Design review of a minibinder against a CdiI immunity protein domain

The target was a CdiI immunity protein domain-containing protein from the Rhizobium/Agrobacterium group, and the sequence used may represent a single domain of it.

Target sequence: MPEMDFNTWKNLPPVEDIAYRLRFATALAQSQDWNDYTARFIAANDDDGQMIKAARELFGDLETEERPILAAMLHAADFSGIADELSENMTWWRFSRIGGENATAVALAILRQRR

Starting binder, 94 residues: SKHKRDIRRLERLQFVNELLKNVTREGVEEGDADHLRFVFQLFIRVYQYVLQAIEDTEDDPDVHRELKILARQVKRGKRRARRLFREVRRANQQ

Co-folded model of the target and the binder:
């Protein structure tokens, strides 16, 4: 189930869109599981923190329904501190309107199998 | 601090519970039994994460109590998703 969850997640349109906008689409497509995704995200960030810098800029441009997806992607990549920081000004617990593929993208990333 | 990390953990799990309730409603509206089965499986995983968080927060009575409340909410959502899955599956097998 964990590998099936990851393969489902990485192919969700909102996840692919955010990855494309972060210039991470190829690395995401090549990722085999959650641990591989995390390793590739960290490696992409090694050059002066460029992934985190890009994520901060993108977060400001995203629509309200898209922002939780990026925050969850950062959490899944072991950048929970950054995800929490970006999320502090969001009232996510009031977003009863988040549904469909966006809700699935957030849920799978938060619930990724760890350990 | 551990307290701050525990509050963030609680907030994330609360958020996922709300999302799963929304996705349950959508599965019913679409008549999609496979979707409801998937959501039920996600509720099971959320419940496991909440139980682990309860064990990890015995040193913080306020967060611990909120997690116990959340555990009851998630368990109800899990049961509801399973019931709705069965109902929609039955309706689709006319």
């Amino acid at each position: 189930m964990p590998e099936m969850d990851f393969n489902t997640w990485k192919n969700l349109p909102p996840v692919e869109d955010i990855a494309y906008r972060l210039r991470f689409a190829t690395a995401l497509a090549q990722s085999q599981d959650w641990n591989d995704y995390t390793a590739r995200f960290i490696a992409a960030n090694d050059d002066d923190g460029q992934m985190i810098k890009a994520a901060r800029e993108l977060f400001g441009d995203l629509e309200t329904e898209e922002r939780p997806i990026l925050a969850a992607m950062l959490h899944a990549a072991d950048f929970s501190g950054i995800a929490d920081e970006l999320s502090e000004n969001m009232t996510w617990w009031r977003f009863s309107r988040i549904g469909g593929e966006n809700a699935t993208a957030v849920a799978l990333a938060i619930l990724r199998q760890r350990r | 601090s551990k307290h701050k990390r525990d509050i963030r953990r609680l907030e994330r799990l609360q958020f996922v519970n709300e999302l799963l309730k929304n996705v349950t409603r959508e599965g019913v509206e679409e008549g999609d039994a496979d979707h409801l089965r998937f959501v039920f499986q996600l509720f099971i995983r959320v419940y496991q994460y909440v139980l682990q968080a309860i064990e990890d927060t015995e040193d913080d009575p306020d967060v611990h109590r909120e997690l116990k409340i959340l555990a009851r909410q998630v368990k109800r959502g899990k049961r509801r998703a399973r019931r709705l899955f069965r109902e929609v599956r039955r309706a689709n097998q006319q």

The site on the target combined helical surface with loops. A largely nonpolar helical stretch supplied A103, T104, V106, A107, L108, I110 and L111, flanked by a loop running from S96 to G100 and another containing R112 and Q113. Other helical positions added P68, the aromatic W92 and F95, the polar H75 and S80, and the acidic D5 and D84.

All structures and binding effects described here came from computation, not from experiment. Each round made one or more substitutions in the binder and was judged against the parent sequence, meaning the best design up to that point. The first parent was the starting binder, which could not be placed on the target with confidence.

Round 1. R45Y, in the binder's second helix, made the modelled interface deteriorate. The substitution traded a flexible, positively charged side chain for an aromatic one, but neither version had a reliable position on the target, so there were no contacts to explain the difference. The starting binder remained the parent sequence.

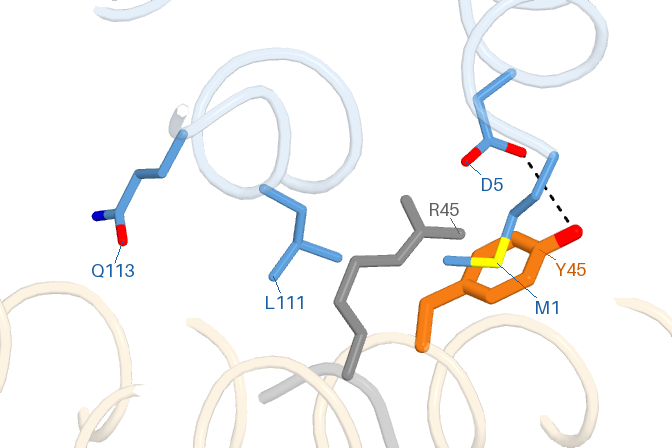
Binder substitution R45Y is shown with the old side chain in gray, the new one in orange, and target residues M1, D5, L111 and Q113 in blue. In every panel, a dashed line is a polar contact in that particular model; some don't hold up in repeat predictions, and the text doesn't count them.

Round 2. With E11F/E18Q, both in the first helix, the modelled interface improved. The binder now took up a defined position, although F11 made no consistent contact with the target and Q18 only grazed target S96. Such sparse contacts did not explain the gain. Removing negative charge may have helped, but neither substitution was tested alone. Both were carried into the new parent sequence.

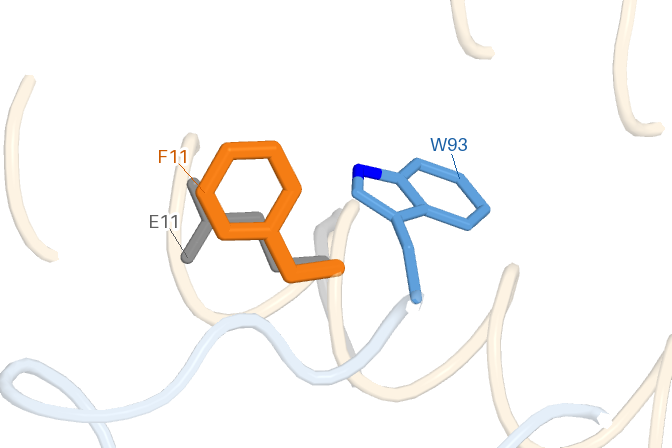
Binder substitution E11F is shown with target residue W93.

Round 3. V23L, further along the first helix, improved the modelled interface greatly. Valine had only brushed target G100, A103 and T104, whereas leucine packed against G100 and A103. Glycine and alanine leave room for a neighbour to approach closely, and the longer leucine probably filled space that valine could not reach. Leucine also suits a helix better than the beta-branched valine does. V23L was kept.

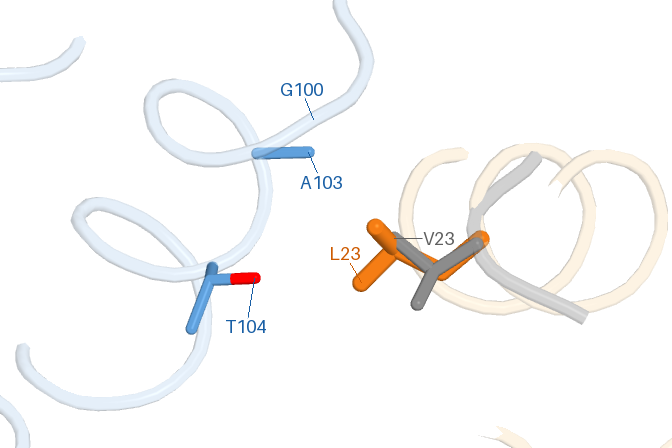
Binder substitution V23L is shown with target residues G100, A103 and T104.

Round 4. F38E was made in the second helix, and the modelled interface deteriorated. Phenylalanine had rested on target T104 and L108, while glutamate lay against target M4 instead. Binder L42 also gained contact with M4, but binder R45 lost its salt bridge to target D5. The cost may have come from that lost pairing, or from bringing a charge to a partly nonpolar patch. The parent sequence retained F38.

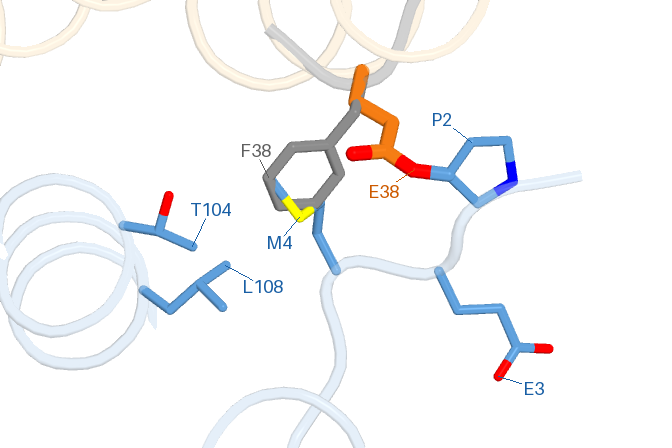
Binder substitution F38E is shown with target residues P2, E3, M4, T104 and L108.

Round 5. After N22S, in the first helix, the modelled interface deteriorated. Asparagine had formed hydrogen bonds to the backbone of target S96 and I98, and serine kept only a glancing contact with I98. Serine can form hydrogen bonds too, but it was probably too short to span the gap to this loop. The substitution was dropped.

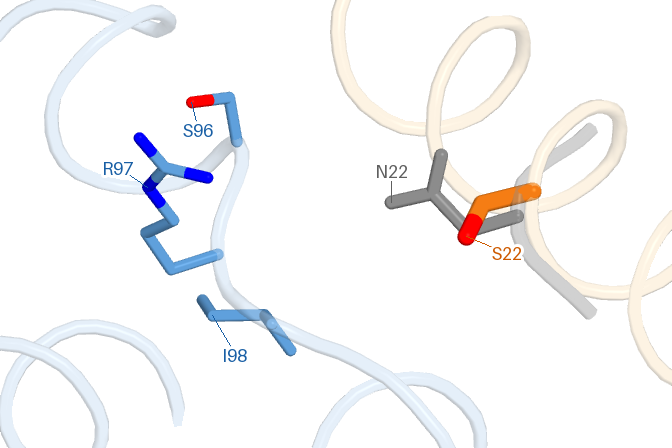
Binder substitution N22S is shown with target residues S96, R97 and I98.

Round 6. V16Y, also in the first helix, caused the modelled interface to deteriorate sharply. Valine had nestled against target I110 and L111, and with tyrosine the binder no longer had a dependable placement. The likely reason was that a large ring with a polar tip could not fit where a compact aliphatic side chain met the target helix. V16 stayed.

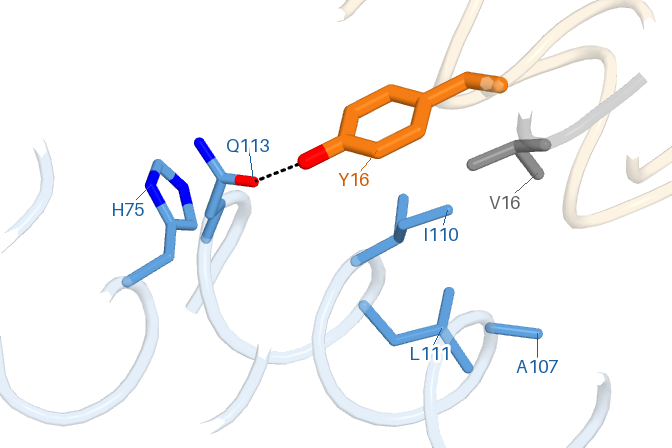
Binder substitution V16Y is shown with target residues H75, A107, I110, L111 and Q113.

Round 7. F15R/Y49F, spanning the first and second helices, left the modelled interface essentially unchanged. Binder F15 had packed against target P68, W93 and V106, while arginine lay against target W92 and F95, aromatic residues that can pair favorably with its charged group. At binder position 49, phenylalanine preserved the packing on target L111 but lacked tyrosine's hydrogen bonds to the backbone of target L111 and R112. The substitutions could each have been neutral or could have offset one another. Neither was carried forward.

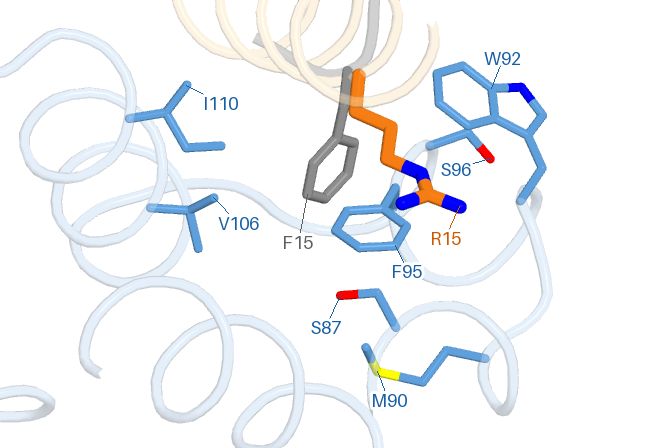
Binder substitution F15R is shown with target residues including W92, F95, V106 and I110.

Round 8. L23G/R45V, again changing both helices, brought a large deterioration in the modelled interface. In the parent, L23 had packed against target G100 and A103, while R45 had formed a salt bridge with target D5 and met target L111 through packing and a backbone hydrogen bond. The variant could not be positioned reliably. Glycine offers no side chain for packing, and valine lacks arginine's reach and charge, so either could have been responsible. The parent sequence stood.

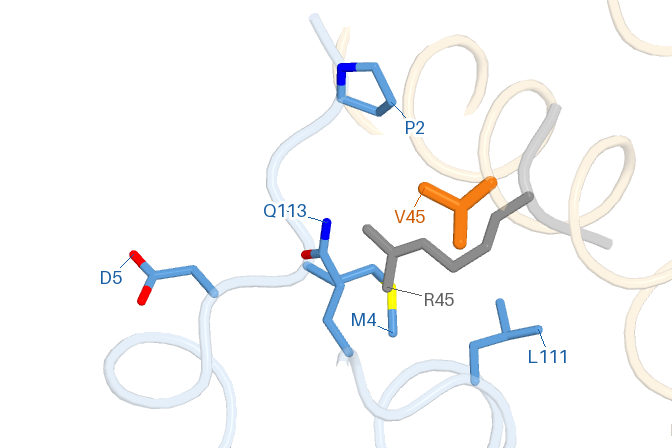
Binder substitution R45V is shown with target residues P2, M4, D5, L111 and Q113.

Round 9. With F38N in the second helix, the modelled interface deteriorated. The phenylalanine's packing against target T104 and L108 disappeared, and asparagine found no lasting partner on the target. Giving up that contact with nothing in exchange plausibly accounted for the result, and the substitution was discarded.

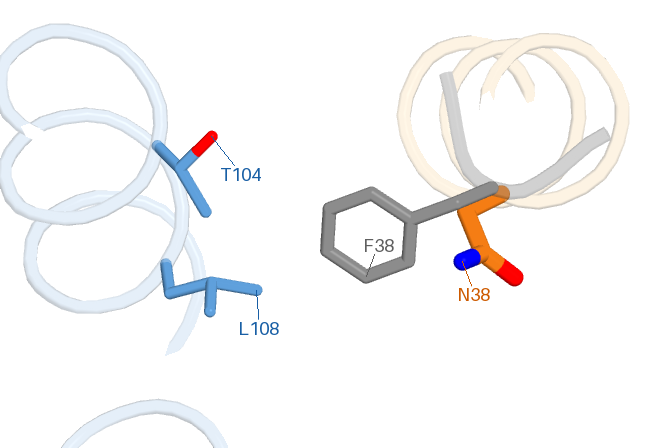
Binder substitution F38N is shown with target residues T104 and L108.

Round 10. R8G, early in the first helix, improved the modelled interface. Arginine had packed against target D84 and formed a salt bridge with it, whereas glycine scarcely reached that residue. Elsewhere, binder R12 gained packing on target I110, and binder V16 on target A107. Removing the long side chain may have let the helix settle closer to the nonpolar surface, outweighing the lost salt bridge. R8G joined E11F/E18Q/V23L in the parent sequence.

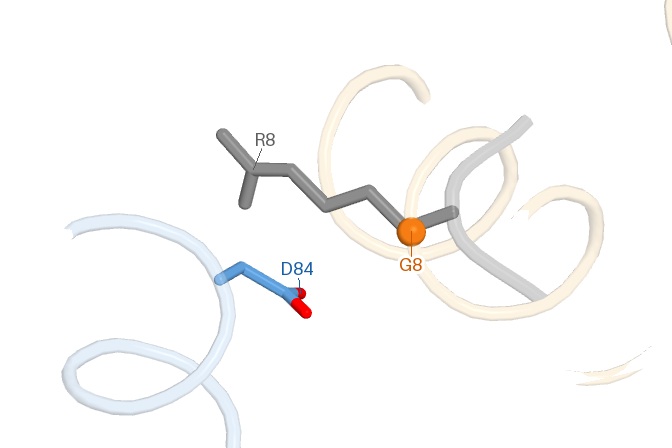
Binder substitution R8G is shown with target residue D84.

Round 11. E26L, late in the first helix, made the modelled interface deteriorate severely. Glutamate had lain against target G99 and formed a hydrogen bond to the backbone of target G100, which leucine merely skimmed. Binder V16 also lost its packing on target A107, and binder L23 its packing on G100. A carboxylate can accept a hydrogen bond from a backbone amide and a leucine side chain cannot, so E26 probably helped hold the helix in place. It was retained.

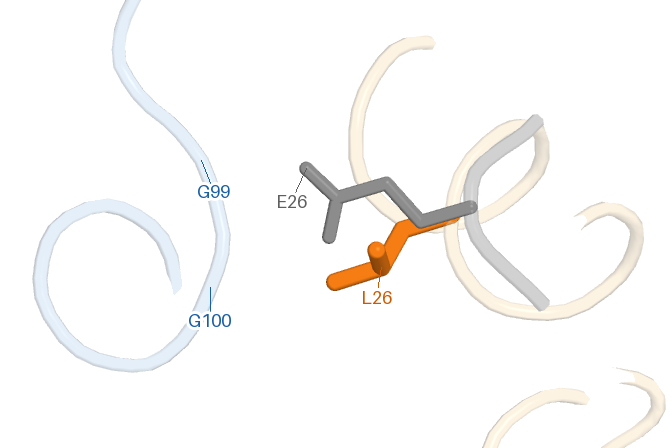
Binder substitution E26L is shown with target residues G99 and G100.

Round 12. When L19F was introduced into the first helix, the modelled interface deteriorated greatly. Leucine had sat among target I98, A103 and V106, where the loop met the helix, and the phenylalanine variant had no trustworthy binding arrangement. Since both side chains are hydrophobic, the problem was probably the size and shape of the rigid ring. The parent sequence kept L19.

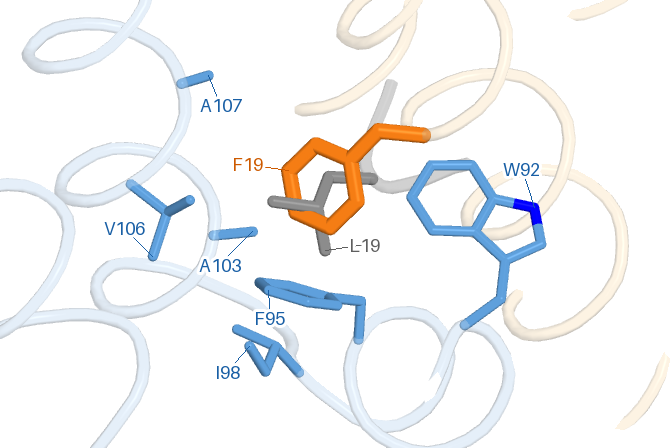
Binder substitution L19F is shown with target residues W92, F95, I98, A103, V106 and A107.

Round 13. L23W, in the first helix, produced a steep deterioration in the modelled interface. Tryptophan packed against target A103 and T104, where leucine had met G100 and A103. Losses spread along the binder helix: F15 left target P68, N22 lost its hydrogen bond to the backbone of target I98, and E26 no longer packed against target G99. The bulky indole appeared to have displaced the helix. Together with round 3, this suggested a space too large for valine and too small for tryptophan. L23 stayed.

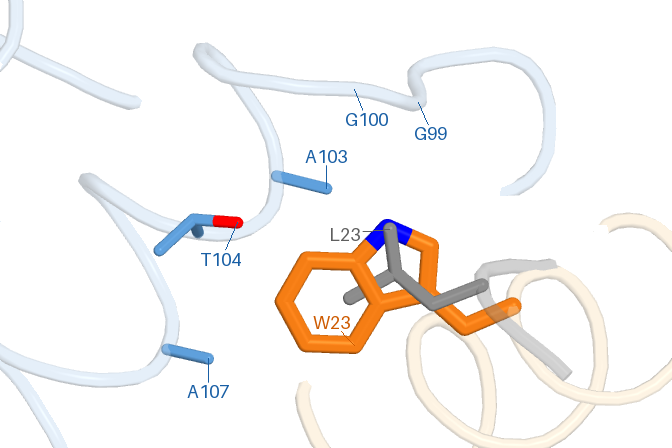
Binder substitution L23W is shown with target residues G99, G100, A103, T104 and A107.

Round 14. With F38S, in the second helix, the modelled interface held about level. Serine contacted target M4 in place of T104 and L108, and binder R45 lost its packing on target L111. An aromatic ring at position 38 therefore seemed dispensable, at least in this parent. The contacts did not clearly explain why serine was tolerated when glutamate and asparagine were not, and those had been tested before R8G was adopted. F38S was not carried forward.

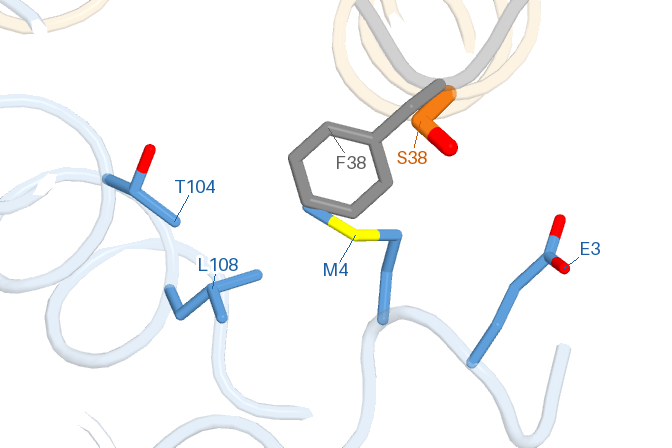
Binder substitution F38S is shown with target residues E3, M4, T104 and L108.

Round 15. L20F/N22S, both in the first helix, made the modelled interface deteriorate sharply. L20 had only grazed target A107, while phenylalanine packed against A107 and L111, but binder L42 lost its own contact with target L111. Serine again gave up the hydrogen bonds to the backbone of target S96 and I98, leaving a faint touch on I98. N22S alone had cost less in round 5, hinting that F20 added crowding, although the parent differed and L20F was never isolated. The pair was rejected.

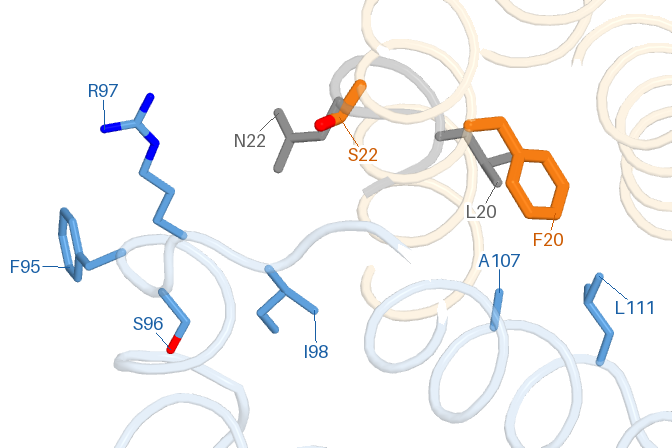
Binder substitutions L20F/N22S are shown with target residues F95, S96, R97, I98, A107 and L111.

Round 16. Under G8R/F15W, both in the first helix, the modelled interface deteriorated. The restored arginine packed against target D84 and S87, where glycine had hardly met D84. Binder F15 had contacted target P68, W92, F95 and V106, but tryptophan kept only W92. Undoing the favorable substitution of round 10 could have explained the decline by itself, so any cost of tryptophan's narrower packing remained uncertain. Neither substitution was kept.

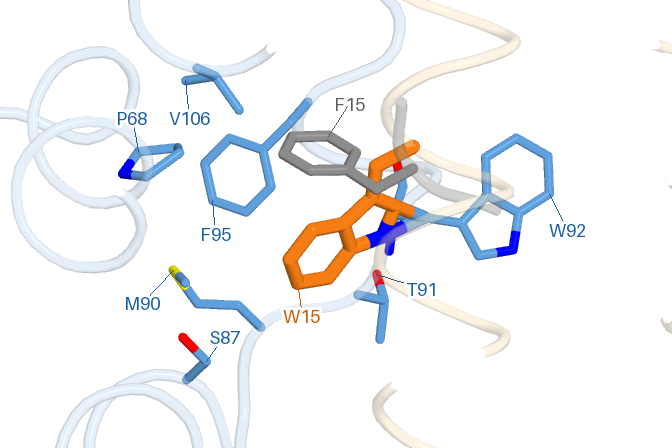
Binder substitution F15W is shown with target residues including P68, W92, F95 and V106.

The best design overall was the parent sequence established in round 10, carrying R8G/E11F/E18Q/V23L. Its modelled interface was greatly improved over that of the starting binder and was predicted with confidence.

Final binder: SKHKRDIGRLFRLQFVNQLLKNLTREGVEEGDADHLRFVFQLFIRVYQYVLQAIEDTEDDPDVHRELKILARQVKRGKRRARRLFREVRRANQQ

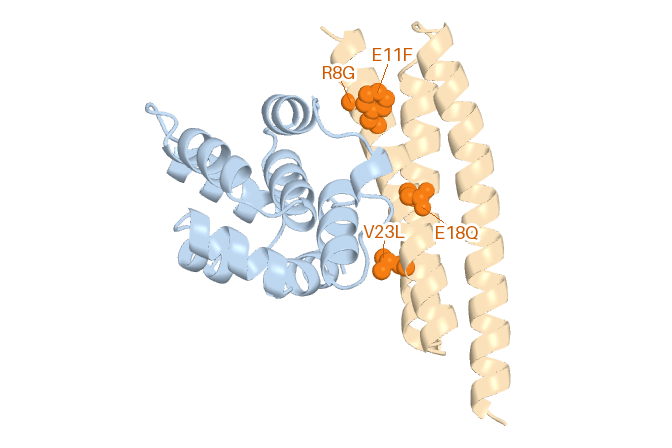
The whole final complex is shown with the target in pale blue, the binder in pale orange, and the side chains that differ from the start as orange spheres.

Against this target, the predictions favored a first helix with closely fitted hydrophobic side chains. Binder V16 met target A107, I110 and L111, binder L19 met target I98, A103 and V106, and binder L23 met target G100 and A103. An aromatic replacement at any of these positions was strongly disfavored, while leucine clearly outperformed valine at 23. Binder F15 extended the packing to target P68, W92, F95 and V106, though its alternatives were tested only alongside other substitutions.

At the target loop from S96 to G100, the predictions favored polar side chains able to reach the backbone, namely binder N22 and E26. Shortening the first or making the second nonpolar weakened predicted binding. Near target D84, glycine was preferred to arginine at binder position 8, with binder R12 providing a salt bridge to D84 and a hydrogen bond to target H75. Binder F11 and Q18 were supported only as a pair.

On the binder's second helix, L42, R45, V46 and Y49 gathered around target L111, and R45 also paired with target D5, although the need for each was not established. Binder position 38 accepted phenylalanine or serine but fared worse with glutamate or asparagine. Above all, the predictions favored keeping V16, L19 and L23 free of added bulk and preserving the hydrogen bonds from N22 and E26 to the target backbone.